The target is an ATP-binding protein from Bacteroidales, possibly a single domain of it.

Target sequence: LLYVKAFIERMIELARHQNPCDTICFHTEISPADLILYADENLIAQVVINLLKNAIQAIGSQPDGRIELRAYCNDMEEIWIEIKNNGPEIPSEIAEHIFIPFFTTKENGSGIGLSISRQIMRLSGGSLTLLREKETTFILKFK

Starting minibinder sequence: MKEIIEKIIKEGSDEEFYEIAKKLAEKFDDETKELLEALLDNPKVSIEEKRKYIPLFFKILLNR

All structures and effects on binding described here come from a prediction model, not from laboratory measurement.

The first mutant changes binder threonine 32 to asparagine, leucine 35 to valine and tyrosine 53 to phenylalanine. Predicted binding with these swaps worsens sharply against the template, the best design so far. In the template, Thr32 on helix 3 hydrogen-bonds to target Arg122, while nearby Leu35 rests against target Pro101, Ser115 and Gln119. Tyr53, on helix 4, meets target Gln46, Ile112 and Ile116. The mutant cannot be placed reliably on the target, and no single swap can be blamed.

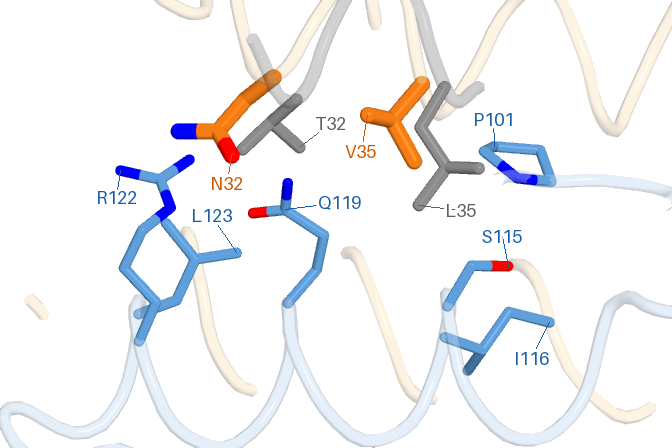
Leucine 35 to valine and threonine 32 to asparagine, overlaid on the template's pose near target Pro101, Ser115, Gln119 and Arg122, with old side chains gray, new ones orange and target residues blue. Only one of the repeated predictions is pictured each time, with dashes for its possible hydrogen bonds; the text counts only contacts that most of the models share.

Changing leucine 39 to alanine, glutamate 49 to alanine and leucine 56 to isoleucine probably leaves the binder holding the target far less tightly. Binder Leu39 lies against target Phe102, Ile112 and Ile116, binder Glu49 hydrogen-bonds to target Ser110, and binder Leu56 meets target Leu43, Gln46 and Ile120. Alanine removes most of a side chain and isoleucine moves the branch toward the backbone, so any of these may contribute. No dependable pose emerges.

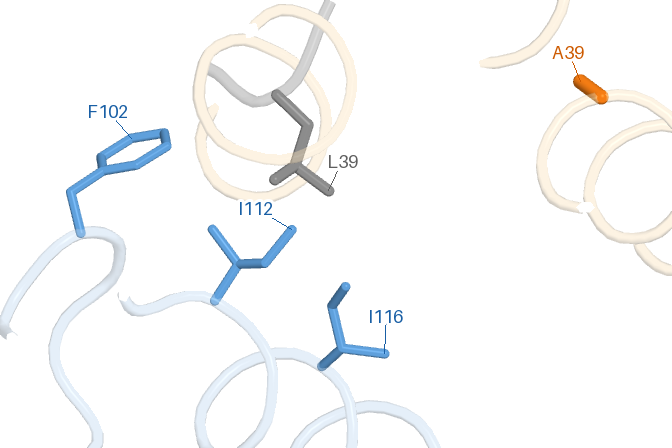
Leucine 39 to alanine, overlaid on the template's pose beside target Phe102, Ile112 and Ile116.

Following the swap of threonine 32 to glutamate, the modelled complex is much less stable. An acid might seem a natural partner for target Arg122, but binder Asp29 and Glu31 already form salt bridges with it. The mutant's position is uncertain, and a longer, charged side chain may simply not fit where threonine does.

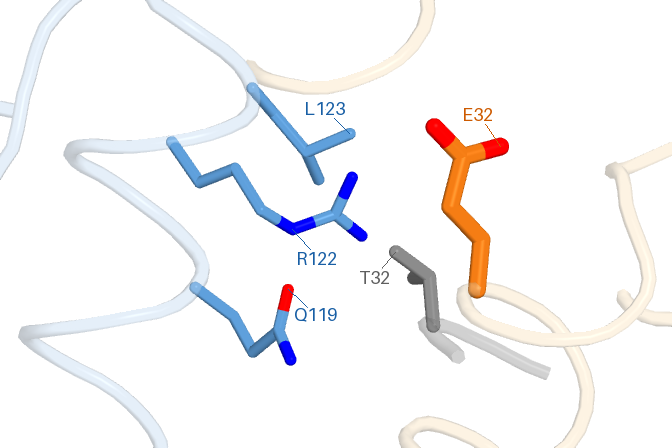
Threonine 32 to glutamate, overlaid on the template's pose near target Gln119, Arg122 and Leu123.

Predicted binding with threonine 32 changed to tryptophan also falls steeply. A large ring system replaces the small hydroxyl-bearing side chain that bonds to target Arg122. Crowding is a plausible cause, although the pose is too doubtful to show it.

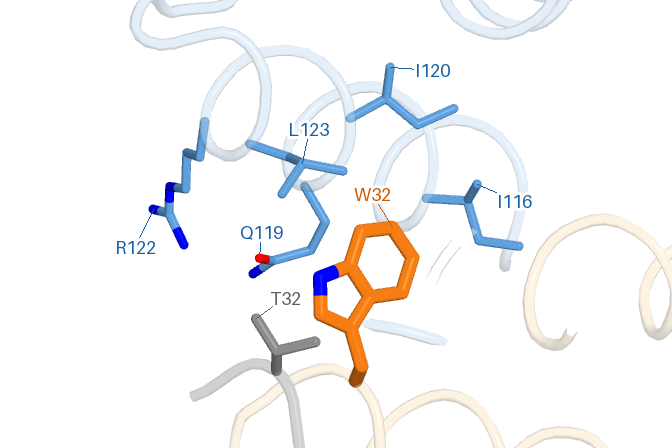
Threonine 32 to tryptophan, with target Ile116, Gln119, Ile120, Arg122 and Leu123.

Swapping phenylalanine 28 to asparagine, threonine 32 to isoleucine and leucine 35 to valine is expected to loosen the binder's hold greatly. Binder Phe28, in the loop before helix 3, covers target Leu123, a job poorly suited to polar asparagine. Isoleucine keeps threonine's branching without its hydroxyl, and valine has less reach than leucine. With no trustworthy pose, their effects cannot be separated.

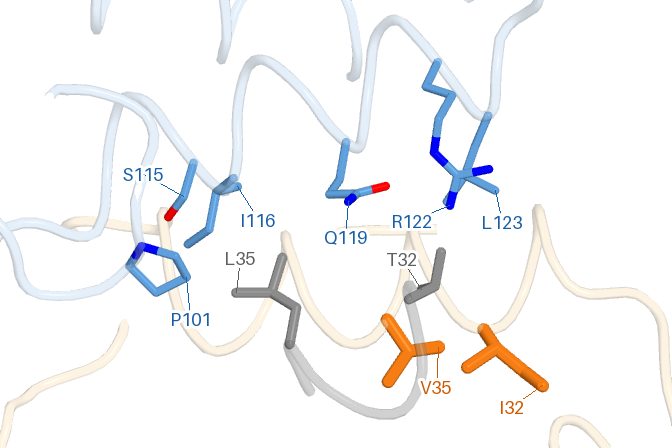
Threonine 32 to isoleucine and leucine 35 to valine, overlaid on the template's pose near target Pro101, Ser115, Gln119 and Arg122.

Following the swaps of phenylalanine 28 to arginine, leucine 39 to lysine and asparagine 42 to tyrosine, the computed complex is far less stable. Charges replace the binder's hydrophobic contacts with target Leu123 and Ile112, and a bulky ring enters the binder loop beside target Phe102. Burying charge is costly and could contribute, but the mutant has no reliable placement to confirm this.

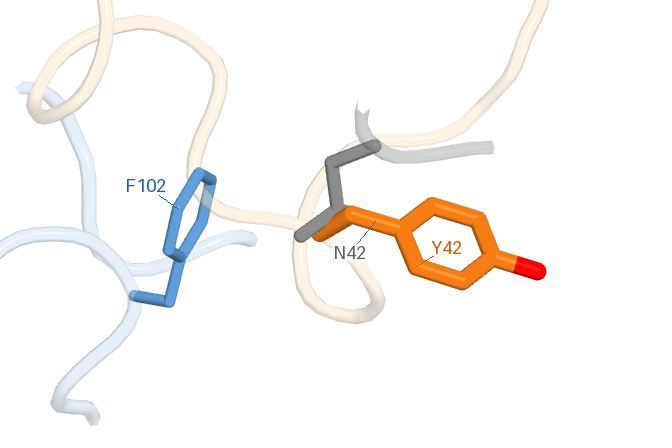
Asparagine 42 to tyrosine, overlaid on the template's pose beside target Phe102.

Predicted binding with alanine 38 changed to tryptophan holds about level. The alanine, on helix 3, touches target Phe102, and the tryptophan extends this to target Pro101 and Ile112. Binder Lys44 also reaches Phe102, but binder Leu35 loses Pro101 and binder Leu39 loses Phe102. The ring seems to take over its neighbours' contacts for no net gain, and the template stays unchanged.

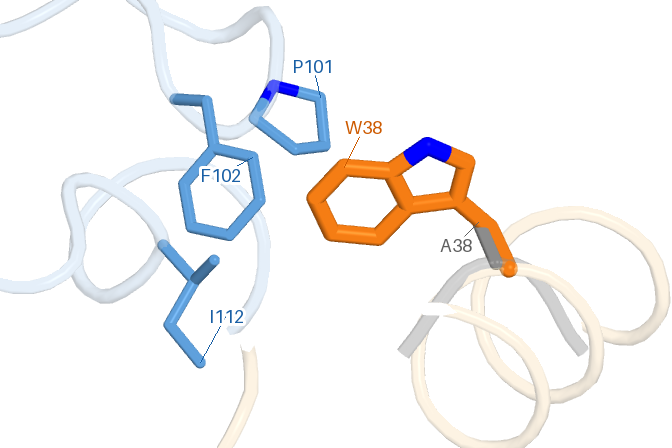
Alanine 38 to tryptophan, with target Pro101, Phe102 and Ile112.

Changing threonine 32 to aspartate probably leaves the binder attached less tightly. The aspartate makes no lasting contact with the target. Around it, binder Phe28 leaves target Leu123, binder Asp29 loses its salt bridge to target Arg122, and binder Glu31 loses its hydrogen bond to target Gln119. New contacts with target Phe102, Thr104 and Ile120 evidently do not compensate. Even a similarly sized side chain unsettles this corner, suggesting that threonine's particular shape and neutral hydroxyl matter.

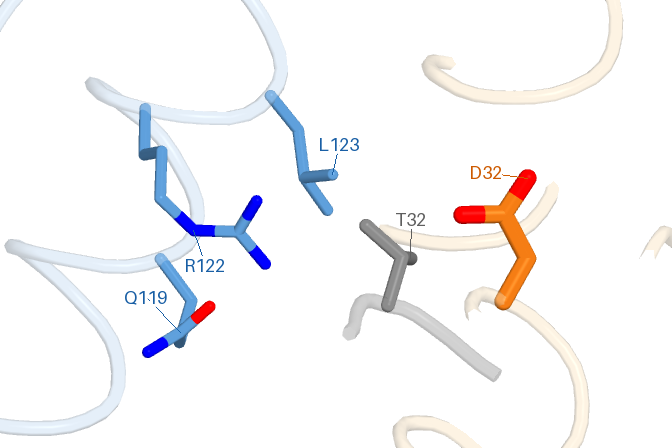
Threonine 32 to aspartate, with target Gln119, Arg122 and Leu123.

Following the swap of glutamate 49 to threonine, the predicted complex is much less stable and its arrangement uncertain. The glutamate hydrogen-bonds from helix 4 to target Ser110. Threonine is shorter and less favorable in a helix, so the damage could involve the binder's own structure and need not come from that bond.

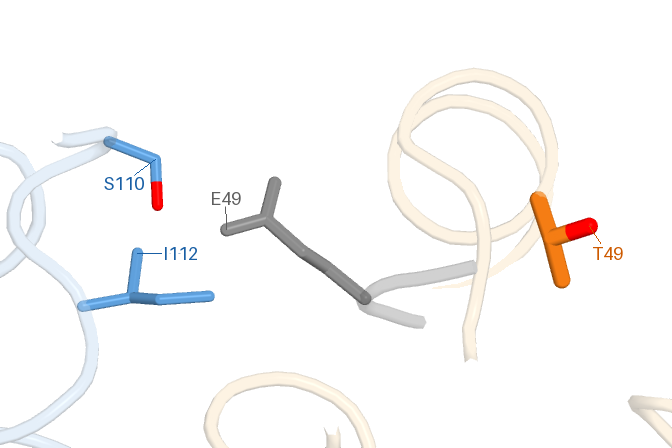
Glutamate 49 to threonine, overlaid on the template's pose near target Ser110 and Ile112.

Predicted binding with lysine 59 changed to arginine improves. The lysine, on helix 4, forms a salt bridge with target Asp40. Arginine keeps that bridge and also lies against the target's Asp40, Asn42 and Leu43. Its broad, flat guanidinium group likely adds surface contact while preserving the charge pairing. This mutant becomes the template.

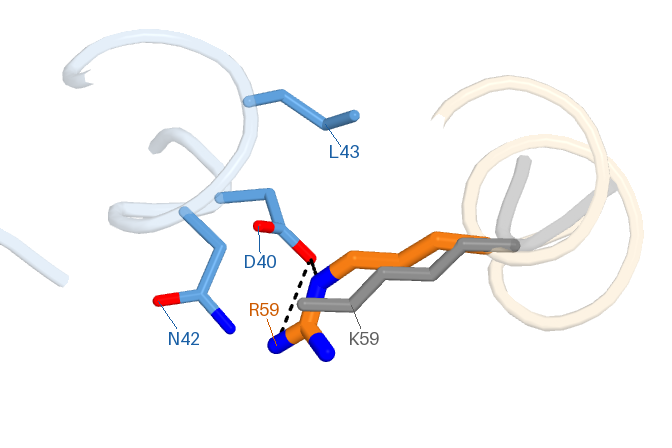
Lysine 59 to arginine, with target Asp40, Asn42 and Leu43.

Swapping leucine 56 to valine, isoleucine 60 to glutamine and arginine 64 to tyrosine probably weakens the binder's grip greatly. Binder Leu56 and Ile60 together cover target Leu43, with the former also reaching target Gln46 and Ile120 and the latter target Leu123. The binder's terminal Arg64 only grazes Leu123. Shorter or more polar side chains may suit this oily surface poorly, but the pose is unreliable and the swaps are not tested separately.

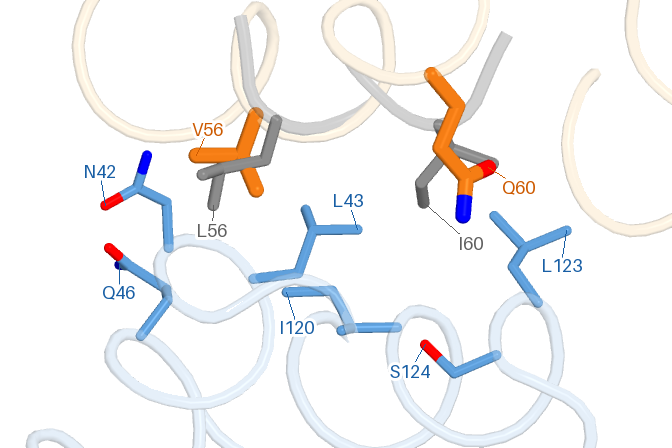
Leucine 56 to valine and isoleucine 60 to glutamine, with target Leu43, Gln46, Ile120 and Leu123.

Following the swap of binder asparagine 42 to leucine, the modelled complex is far less stable. The asparagine sits against target Phe102, so a hydrophobic replacement might look attractive, yet the mutant finds no convincing position. The loop between binder helices 3 and 4 may need a compact polar residue to keep its shape.

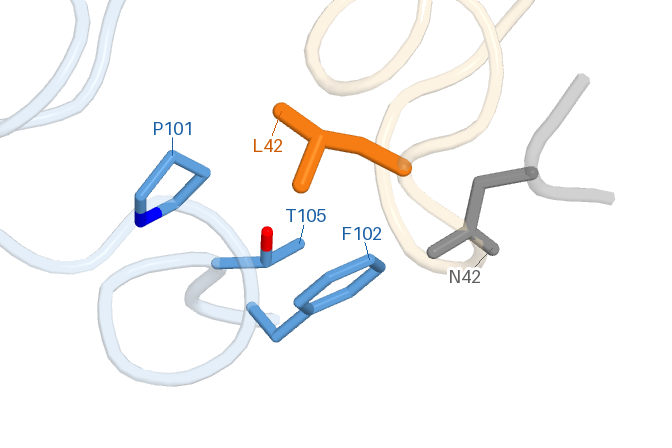
Asparagine 42 to leucine, with target Pro101, Phe102 and Thr105.

Predicted binding with leucine 39 changed to methionine improves. In the current template this leucine contacts target Ile112, and methionine does the same. The gains appear on helix 4, where binder Lys52 now meets target Gln46 and binder Phe57 reaches target Ile120. The flexible, unbranched side chain may let the helices settle more snugly. This mutant, which retains Arg59, becomes the template.

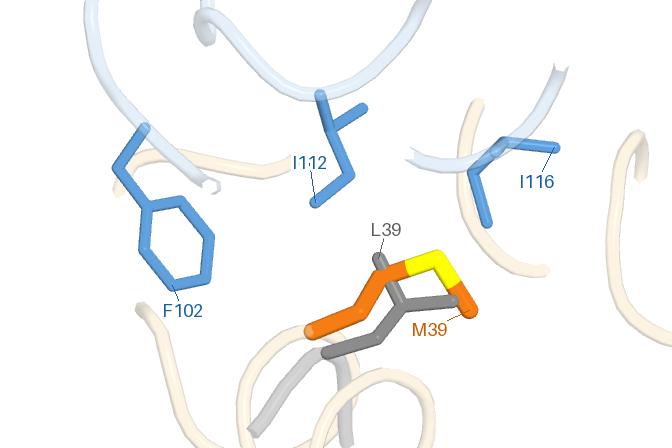
Leucine 39 to methionine, with target Phe102, Ile112 and Ile116.

Changing threonine 32 to arginine is expected to leave the binder holding on far less tightly. In this template the threonine hydrogen-bonds to target Gln119 and Arg122 and touches target Leu123. The mutant has no secure pose. Repulsion from Arg122 is possible, but acidic and aromatic replacements also fare poorly, which points to a closely fitted site.

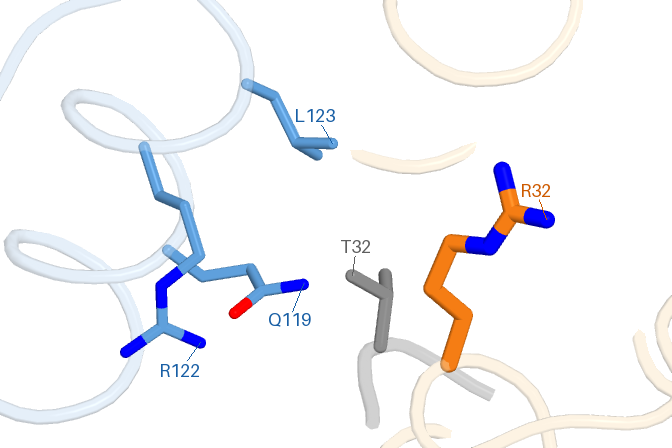
Threonine 32 to arginine, with target Gln119, Arg122 and Leu123.

Following the swaps of phenylalanine 28 to tryptophan, arginine 59 to isoleucine and asparagine 63 to alanine, the computed complex is much less stable. Tryptophan still covers target Leu123. However, the isoleucine only brushes target Asp40, giving up arginine's salt bridge and packing, and the alanine loses asparagine's hydrogen bond to the same residue. Contacts with target Ser115, Gln119 and Ile120 also slip, while binder Met39 gains target Ile116. Leaving Asp40 without these partners is a plausible cause, though no swap is isolated.

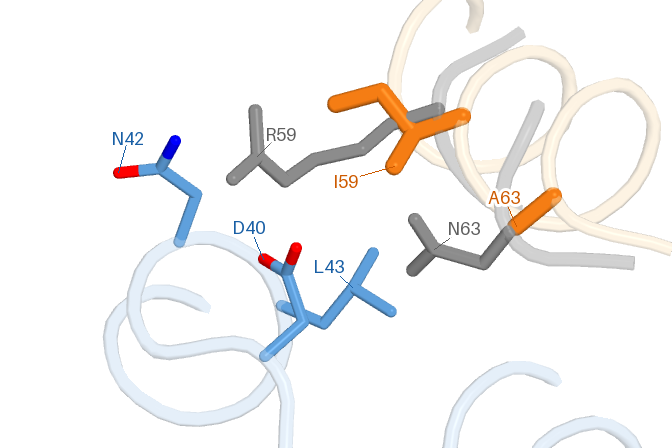
Arginine 59 to isoleucine and asparagine 63 to alanine, with target Asp40, Asn42 and Leu43.

Predicted binding with leucine 35 changed to glutamine worsens greatly. The leucine nestles among target Pro101, Ser115, Ile116 and Gln119. Glutamine adds hydrogen bonds to Ser115, including its backbone, and to Gln119, but loses Ile116. Binder Thr32 also lets go of target Gln119 and Leu123, and binder Lys52 of target Gln46. The new bonds probably cannot repay the cost of taking an amide out of water and disturbing the hydrophobic fit.

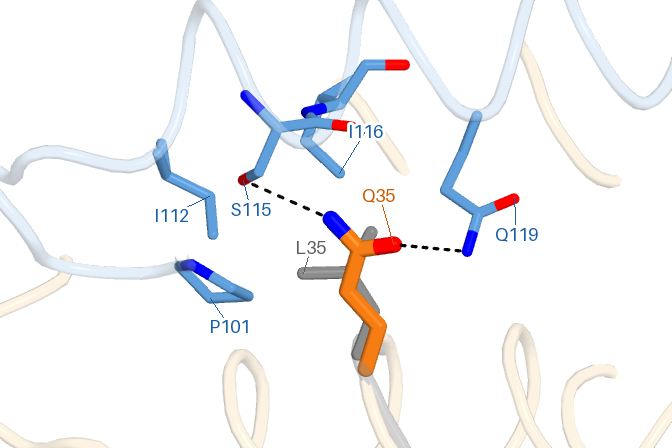
Leucine 35 to glutamine, with target Pro101, Ile112, Ser115, Ile116 and Gln119.

Swapping phenylalanine 28 to methionine probably loosens binding a great deal. The ring lies firmly against target Leu123, whereas methionine hardly reaches it. Binder Leu35 loses target Ser115 and binder Lys52 loses target Gln46, despite added contacts at target Ile112, Ile116 and Arg122. Hydrophobicity alone appears insufficient here, and the ring's breadth and rigidity may matter.

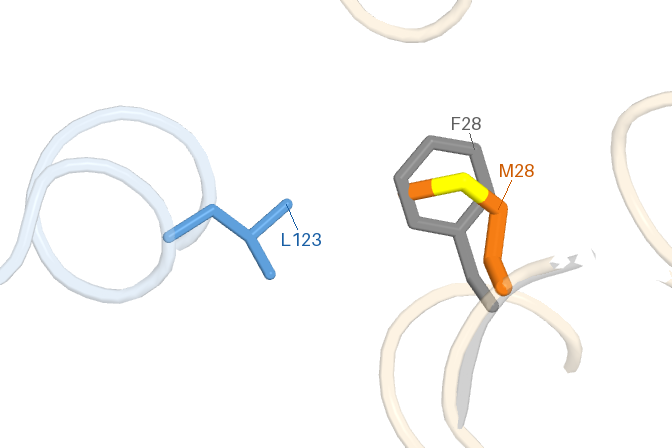
Phenylalanine 28 to methionine, with target Leu123.

Following the swap of lysine 27 to methionine, the predicted complex is about equally stable. Neither side chain at this helix 2 position makes sustained contact with the target, consistent with the lack of effect. The template keeps its lysine.

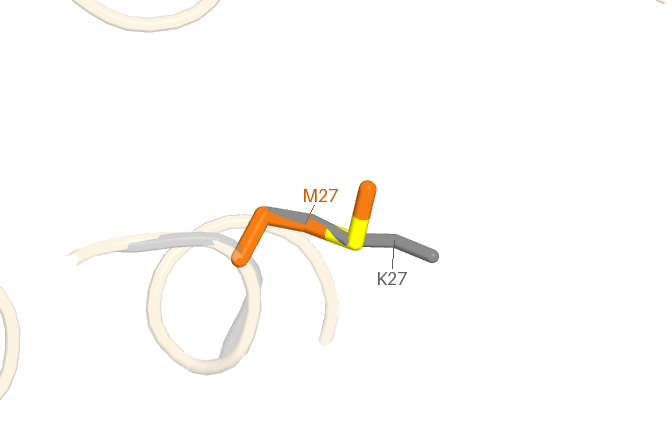
Lysine 27 to methionine, with no target residue near enough to be drawn.

Predicted binding improves with binder aspartate 41 changed to lysine, asparagine 42 to serine and proline 55 to glycine. Serine, still compact and polar, keeps the contact with target Phe102, while positions 41 and 55 engage the target neither before nor after. Binder Val45 actually loses Phe102, and binder Glu49 loses its hydrogen bond to target Ser110. The contacts do not explain the gain, and no one swap can be credited. All three are carried forward.

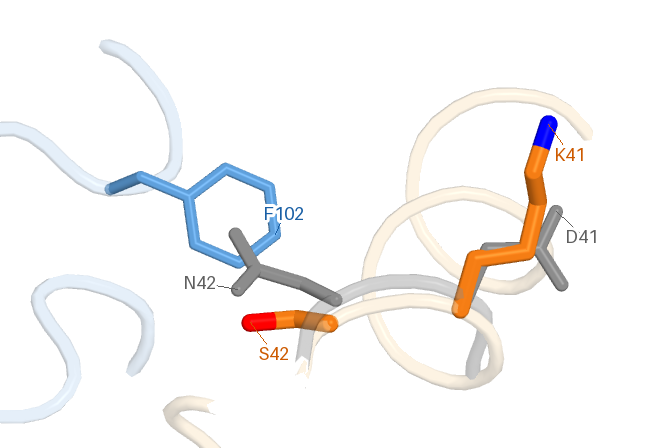
Asparagine 42 to serine and aspartate 41 to lysine, with target Phe102.

This mutant is the best design overall. It differs from the start at Met39, Lys41, Ser42, Gly55 and Arg59, and is predicted to bind far better, with a confidently modelled interface.

Final sequence: MKEIIEKIIKEGSDEEFYEIAKKLAEKFDDETKELLEAMLKSPKVSIEEKRKYIGLFFRILLNR

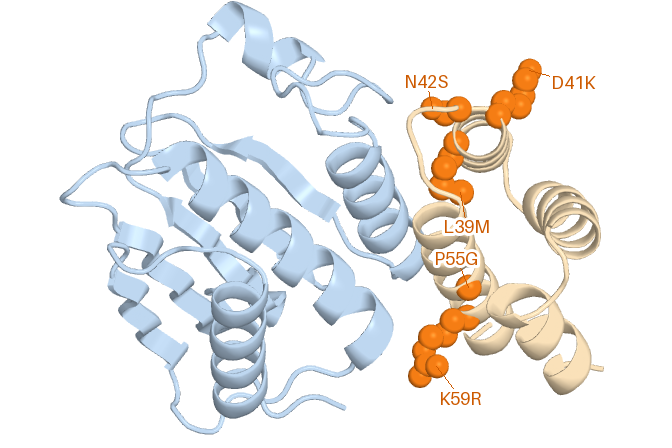
The final complex, with the target pale blue, the binder pale orange and side chains that differ from the start as orange spheres.

The predictions favor hydrophobic coverage of the target's Leu43, Ile112, Ile116, Ile120 and Leu123. Binder helix 3 supplies Leu35 and Met39, helix 4 supplies Tyr53, Leu56, Phe57 and Ile60, and Phe28 lays an aromatic ring over target Leu123. Around this core, they favor threonine at binder position 32 for target Gln119 and Arg122, with binder Asp29 and Glu31 pairing with that arginine. At target Asp40, arginine is preferred at binder position 59, supported by binder Asn63. Beside target Phe102, a compact polar residue suits binder position 42, and extra bulk at 38 brings no gain.

The predictions argue against replacing binder Thr32, making Leu35 polar, trading the Phe28 ring for a flexible chain, or placing leucine at 42. They also disfavor threonine in place of binder Glu49, even though its bond to target Ser110 appears dispensable.